# A minibinder against a cyclic nucleotide-binding domain

The surface covered by this binder ran from a set of strands, across an acidic stretch of helix and loop, to a helix lined with leucines. It belonged to a cyclic nucleotide-binding domain-containing protein from an Alphaproteobacteria bacterium.

Target sequence: MRADDEWNFRDFEDGEVIFNVGDPGDEAYVIRTGSVDIVIEKDGNQDVVETLAQGDFLGEMALVDEEPRSASAIARGTVSCAVFSKEEIDRSLENSDLLTYALVKLLTKRLRKATAS

Starting minibinder, 68 residues: SSAARAAAERQIRLLRRRHRITAKFARRAQRQLRRAGASPEEQREVAAPFQRQLRLYEKLIEWYRRHR

Modelled complex:
Amino acid sequence: MRADDEWNFRDFEDGEVIFNVGDPGDEAYVIRTGSVDIVIEKDGNQDVVETLAQGDFLGEMALVDEEPRSASAIARGTVSCAVFSKEEIDRSLENSDLLTYALVKLLTKRLRKATAS
Amino acid sequence: SSAARAAAERQIRLLRRRHRITAKFARRAQRQLRRAGASPEEQREVAAPFQRQLRLYEKLIEWYRRHR
């Protein structure tokens, strides 16, 4: 296993869809930078139900219960996320270990905030 | 319609289950942070994303209730 600072990161541009309501989900995300709108639609109208930001997670439950995404996730501005696959989560000994581990590491890294060194 | 109402009710049941499981994860995360010696501020900061997720599920449940 590589060092923690080699996590799989993915960038999204403004307006880019991270996932859509109804999609099967095999990835979860922790927001590293930027904001993500959680959106649901009826009759062509979009409702932003919540806006998530740095440190928030999304998409975890589709990996746990294997049900479709309950809403769409759309980048607001430039977004960077740590991405966790189902395989990574399945390797965990407890249901919440990987997500909790990621949140603790991201939060700890930011609280100790250091420049590139 | 009856089919749309049934579909909305299935989403509500799913979201309620997700809410319960997320709350369990939040408790486990807090326990792990305390064992690792996290400060009260660090504990609150990790709790915040879980609380936001729980609120999101509550808002989604309400959305489906209004639009069923």

All structures and binding changes here were calculated, and only experiments could confirm them.

The binder's first helix set L14, R18 and I21 against the region from target M61 to S70. Its second helix ran past target L111, L107 and F57, then laid L56, L60 and W63 across the strands. Each design was built on the best so far, called the reference, and compared with it.

## Along the second helix

The first design, E45→Q, was predicted to bind about as well as the start. Neither side chain made steady contact with the target, so the charge apparently mattered little, and E45 stayed.

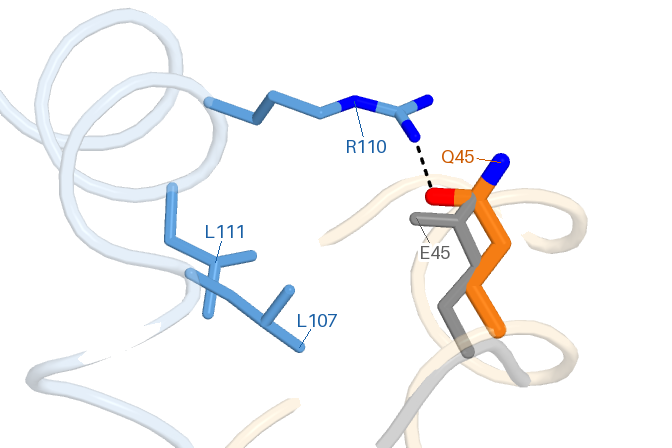
E45→Q near target L107, R110 and L111, with the old side chain gray, the new one orange and target residues blue. Each close-up shows one of several predicted models, with close polar atoms joined by dashes; only those that persist from model to model count as bonds in the text.

Pairing E42→V with V46→F also left predicted binding about level. Binder position 42 lost its contact with target L111, while position 46 shifted from target L107 to V104, and binder Q11 gained a hydrogen bond to target S70. Gains may have offset losses; neither swap was kept.

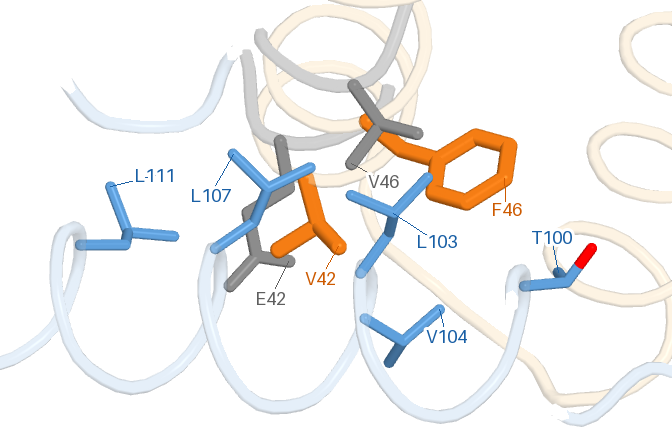
E42→V and V46→F with target V104, L107 and L111.

With K59→M and L60→I, the binder was predicted to bind far more weakly. Binder K59 had formed a salt bridge with target E50, and L60 had nestled against target I40, V49 and A71. The variant could not be placed reliably. Losing the charge, moving the side-chain branch nearer the backbone, or both could have been responsible.

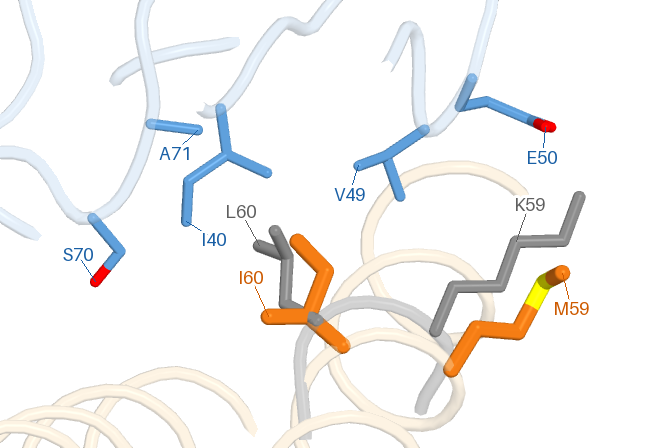
K59→M and L60→I laid onto the earlier pose, with target I40, V49, E50 and A71.

## The flanks of the interface

Q32→R, in the first helix, was predicted to bind more tightly. The glutamine had only grazed target D97 and T100, whereas the longer, positively charged arginine formed a salt bridge with D97, a plausible source of the gain. Binder F25 also settled against target M61. This design became the reference.

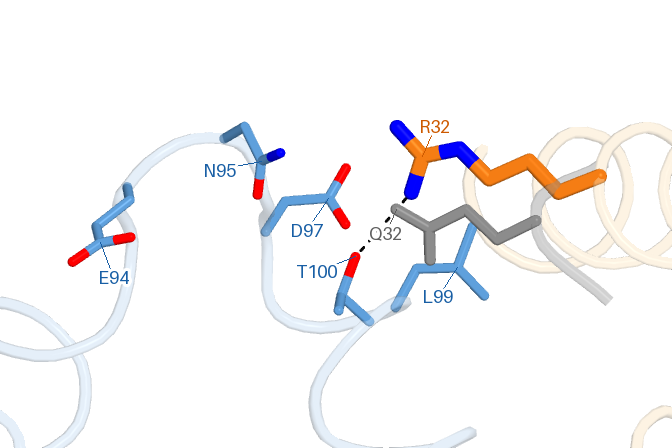
Q32→R with target E94, D97 and T100.

At the end of the second helix, H67→D weakened predicted binding. The histidine had rested against target K42 and made a backbone hydrogen bond with it. Aspartate might seem a natural partner for lysine, yet it held no lasting contact. Binder R68 leaned on that lysine instead, and the swap was dropped.

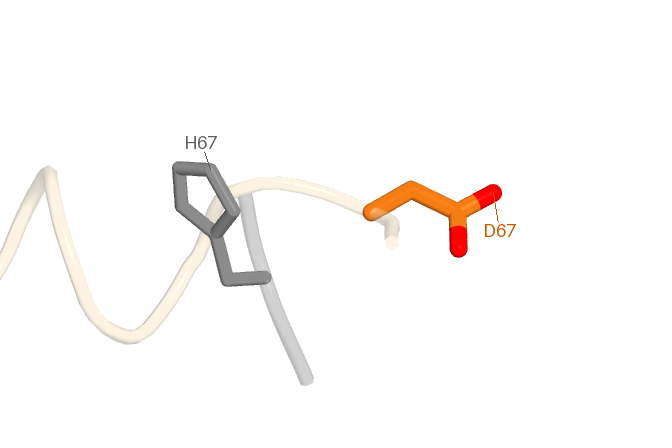
H67→D, with the old binder laid onto the new pose and no target residue near enough to draw.

## The first helix and the acidic loop

The design combining L14→M and R17→L was predicted to bind much worse. Binder L14 had lain against target E67, and R17 had paired with target D65. No dependable binding arrangement emerged afterwards. Removing a positive charge beside an acidic patch was a plausible cause, although neither swap was tested alone.

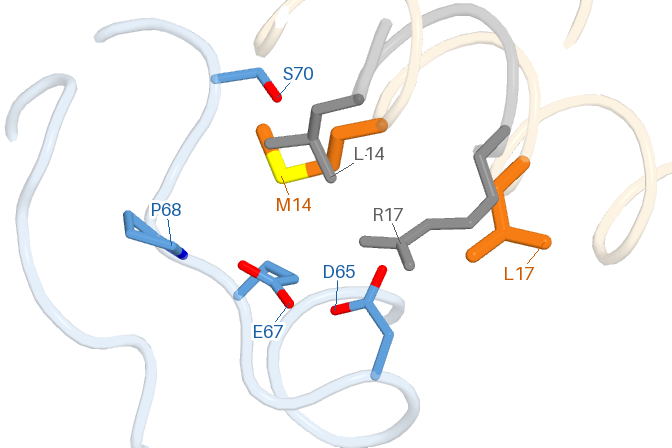
L14→M and R17→L with target D65, E67, P68 and S70.

R18→K brought a large fall in predicted binding. The arginine had touched target M61, formed a salt bridge with D65, and hydrogen-bonded to S70 and the backbone of E67 and P68. Lysine preserved the charge, but the binder's placement became uncertain. The site probably needed arginine's flat guanidinium group, which donates hydrogen bonds across a wider span.

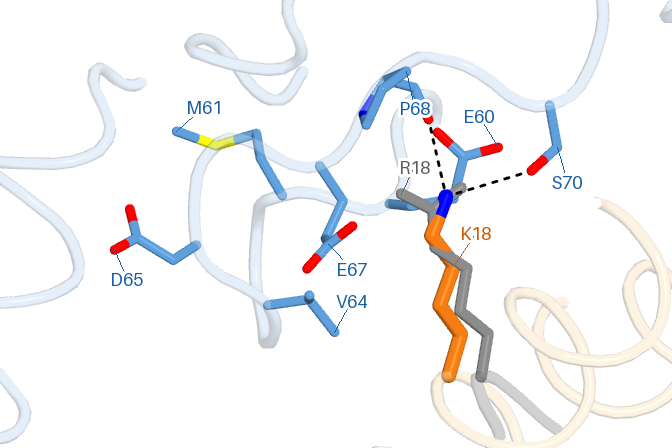
R18→K with target M61, D65, E67, P68 and S70.

Nearby, L15→V was predicted to bind more weakly and was discarded. Both residues merely brushed target S70, so their direct contacts did not explain the result. Binder F25 lost touch with target M61, and valine's poorer fit in helices may have contributed.

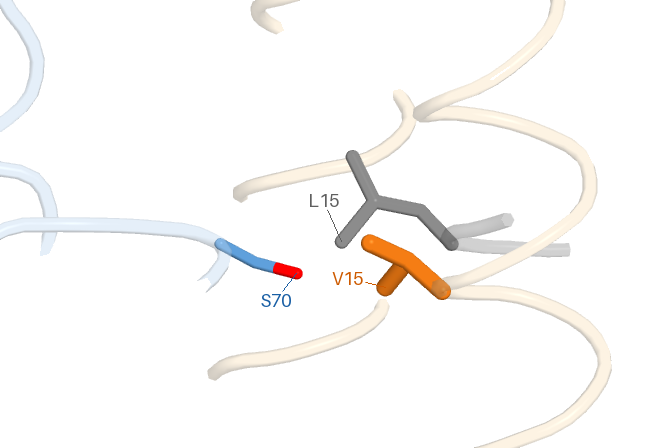
L15→V beside target S70.

## The target's leucine-lined helix and acidic loop

The second-helix swap E42→L was predicted to bind better. In this reference the glutamate had no steady partner, and leucine made only glancing contact with target V104 and T108. Elsewhere, binder F25 reached target V64, and binder P49 reached target G55 and L103, so the benefit may have come from a small change in seating. L42 joined R32 in the reference.

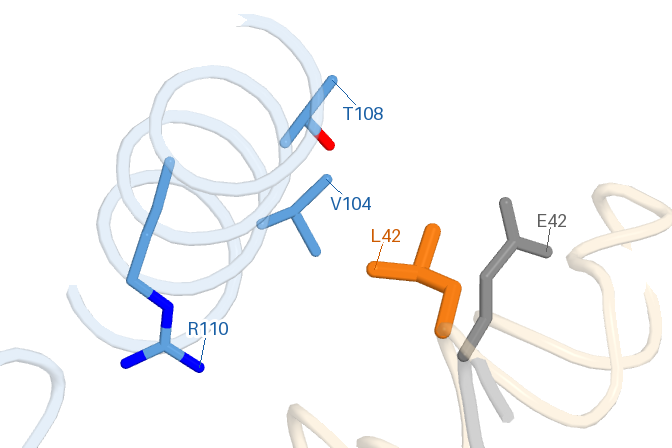
E42→L with target V104, T108 and R110.

Back on the first helix, R18→F was predicted to bind far worse. An aromatic ring could supply neither the salt bridge to target D65 nor the hydrogen bonds to the loop, and no reliable complex was found. Together with the lysine result, this suggested that neither bulk nor charge alone could replace arginine.

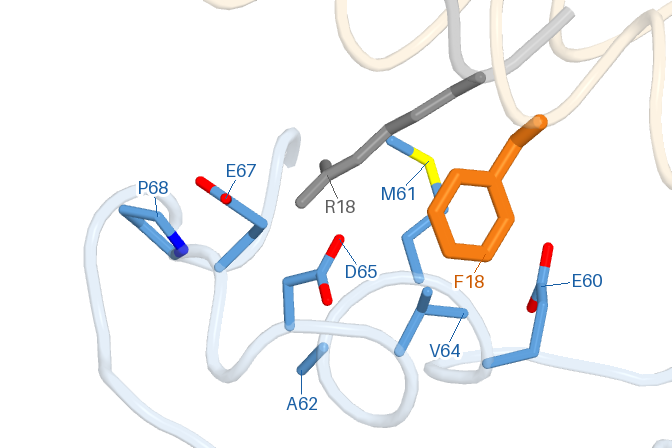
R18→F with target M61, D65, E67 and P68.

## Around target D56 and F57

Together, L14→M and R52→K lowered predicted affinity. Binder M14 kept the contact with target E67 and added S70. K52 kept the salt bridge to target D56 and also reached E50, L52 and the backbone of T51. However, binder F25 lost target M61 and S96, and binder P49 lost target L103. Those losses may have outweighed the local gains, but neither swap could be singled out.

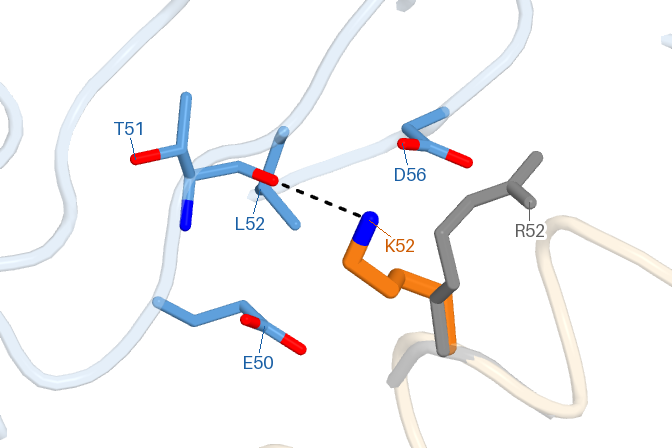
R52→K with target E50, T51, L52 and D56.

A design carrying R32→F and P49→L was predicted to bind much more weakly. Binder F32 lay against target T100, Y101 and V104 but gave up the salt bridge to D97. L49 stayed on target F57 while trading G55 and L103 for D56 and L107. Contacts shifted along both binder helices, and the new hydrophobic packing apparently failed to compensate for what was disturbed.

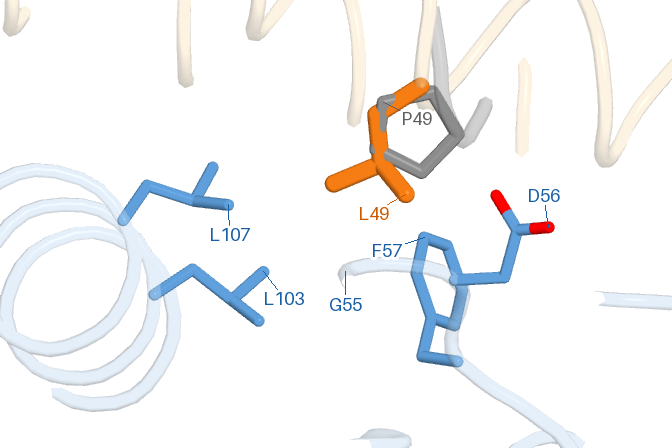
P49→L with target G55, D56, F57, L103 and L107.

On its own, P49→K was predicted to bind worse. Lysine added a salt bridge with target D56 and a hydrogen bond to the backbone of Q54, but left F57. Binder F25 and A29 also parted from target V64 and T100, respectively. Compact proline, which was retained, may have let both helices sit more snugly.

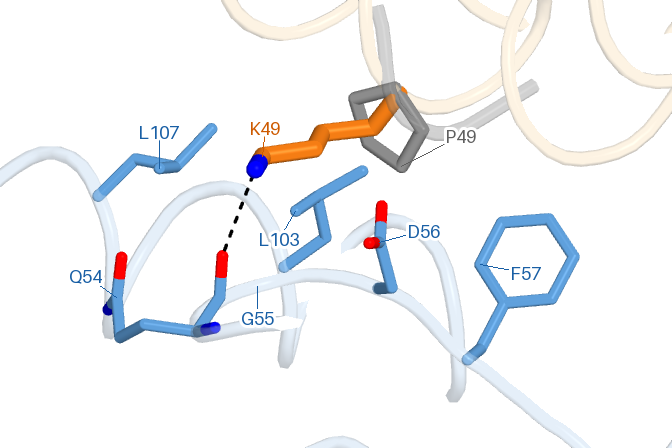
P49→K with target Q54, D56, F57 and L103.

## From the strands to target L111

E41→I with L56→M made no clear difference to predicted binding. Binder position 41 lost its faint touch on target L111, while position 56 held target I38 and exchanged V49 for E50. Other contacts came and went, perhaps cancelling out, and the reference stood.

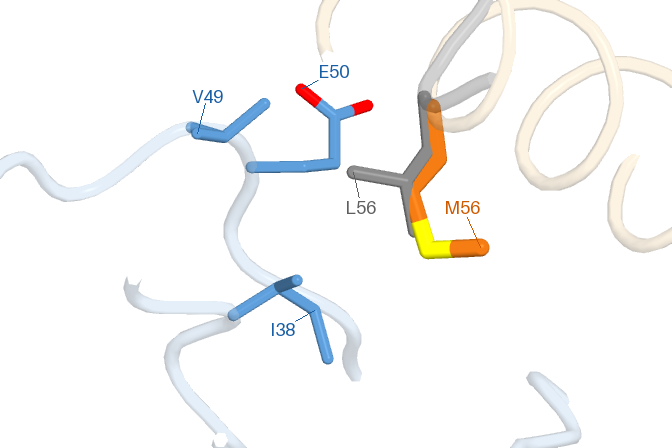
L56→M with target I38, V49 and E50.

Predicted binding was likewise about the same after E41→Y. Tyrosine packed against target L111, which the glutamate had scarcely reached, but covering this edge seemed to earn little. The swap was not adopted.

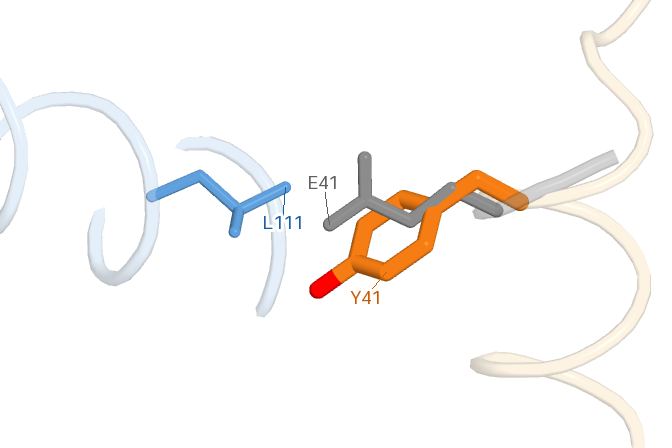
E41→Y beside target L111.

E45→Q, tried again on the current reference, was once more predicted to bind about equally well. This time the glutamate had a salt bridge to target R110, and glutamine traded it for contact with L107. That bridge appeared dispensable, although E45 remained in the reference.

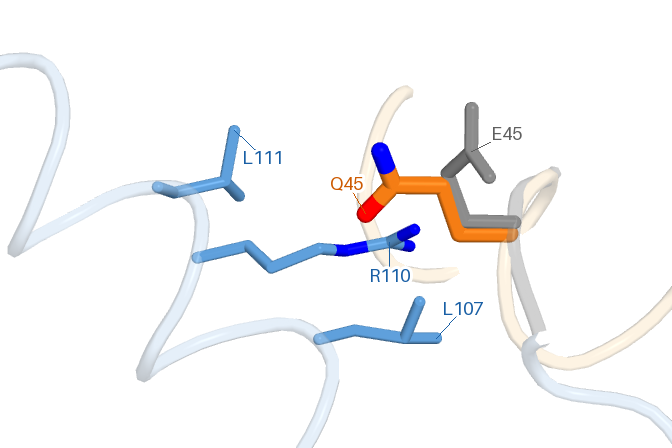
E45→Q with target L107, R110 and L111.

## The second helix over target F57 and the strands

The pair F50→Y and Y64→H was predicted to bind more tightly. Binder Y50 kept its ring on target F57, lost L103 and gained a hydrogen bond to T100. H64 rested on target I40, as the tyrosine had. The added hydroxyl at position 50 offered an appealing explanation, but no design separated the swaps. Both entered the reference.

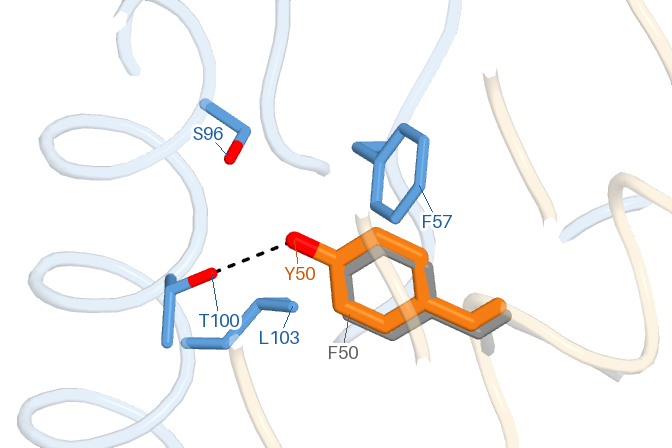
F50→Y with target F57, S96, T100 and L103.

R52→Q left predicted affinity essentially unchanged. Glutamine gave up the salt bridge to target D56 but still touched that residue, reached L52 and hydrogen-bonded to E50. Among other shifts, binder R17 gained a salt bridge to target E67, while binder R32 lost one to target E94. The exchanges seemed to balance, and R52 was kept.

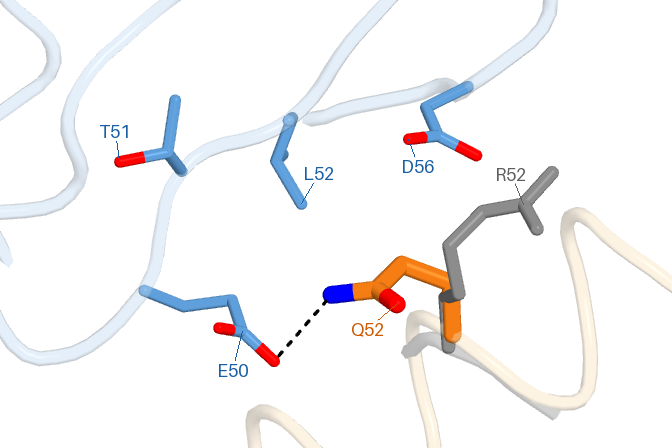
R52→Q with target E50, T51, L52 and D56.

## The whole interface

The best design carried Q32→R, E42→L, F50→Y and Y64→H. It was predicted to bind far better than the start, and its interface was modelled with confidence.

Final sequence: SSAARAAAERQIRLLRRRHRITAKFARRAQRRLRRAGASPELQREVAAPYQRQLRLYEKLIEWHRRHR

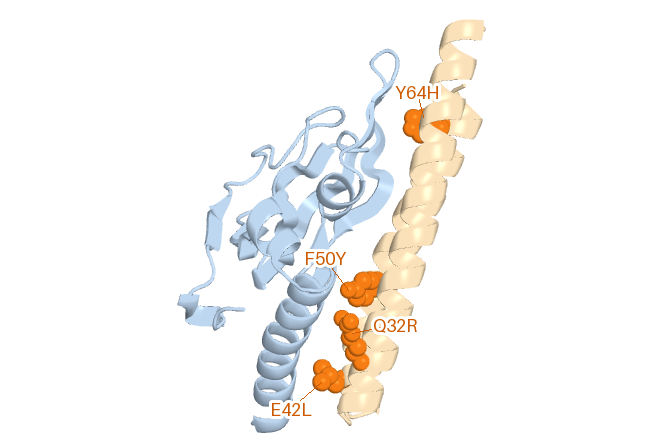
The final complex, with the target pale blue, the binder pale orange and side chains that differ from the start as orange spheres.

On the binder's first helix, the predictions favored arginine at position 18, engaging target D65 and the adjoining loop, and arginine at 32, facing target E94 and D97. Between them, hydrophobic I21 and F25 covered target M61.

On the second helix, they favored leucine over glutamate at 42, compact proline at 49, and tyrosine at 50 against target F57 and T100, the last tested only alongside histidine at 64. Over the strands, they supported keeping binder K59 beside target E50, binder L60 in its hydrophobic patch and binder H67 against target K42. Binder W63 also lay there but was never varied. Binder positions 41, 45 and 56 tolerated the swaps tried, as 52 did glutamine.

The predictions argued against replacing binder R18, even with lysine, and against longer side chains at 49, valine at 15 or aspartate at 67. Every paired swap that turned binder R17, R32 or K59 hydrophobic was also predicted to bind far worse. Overall, the models favored well-placed positive charges around a close-fitting hydrophobic center, with new local contacts best judged by what they displaced elsewhere.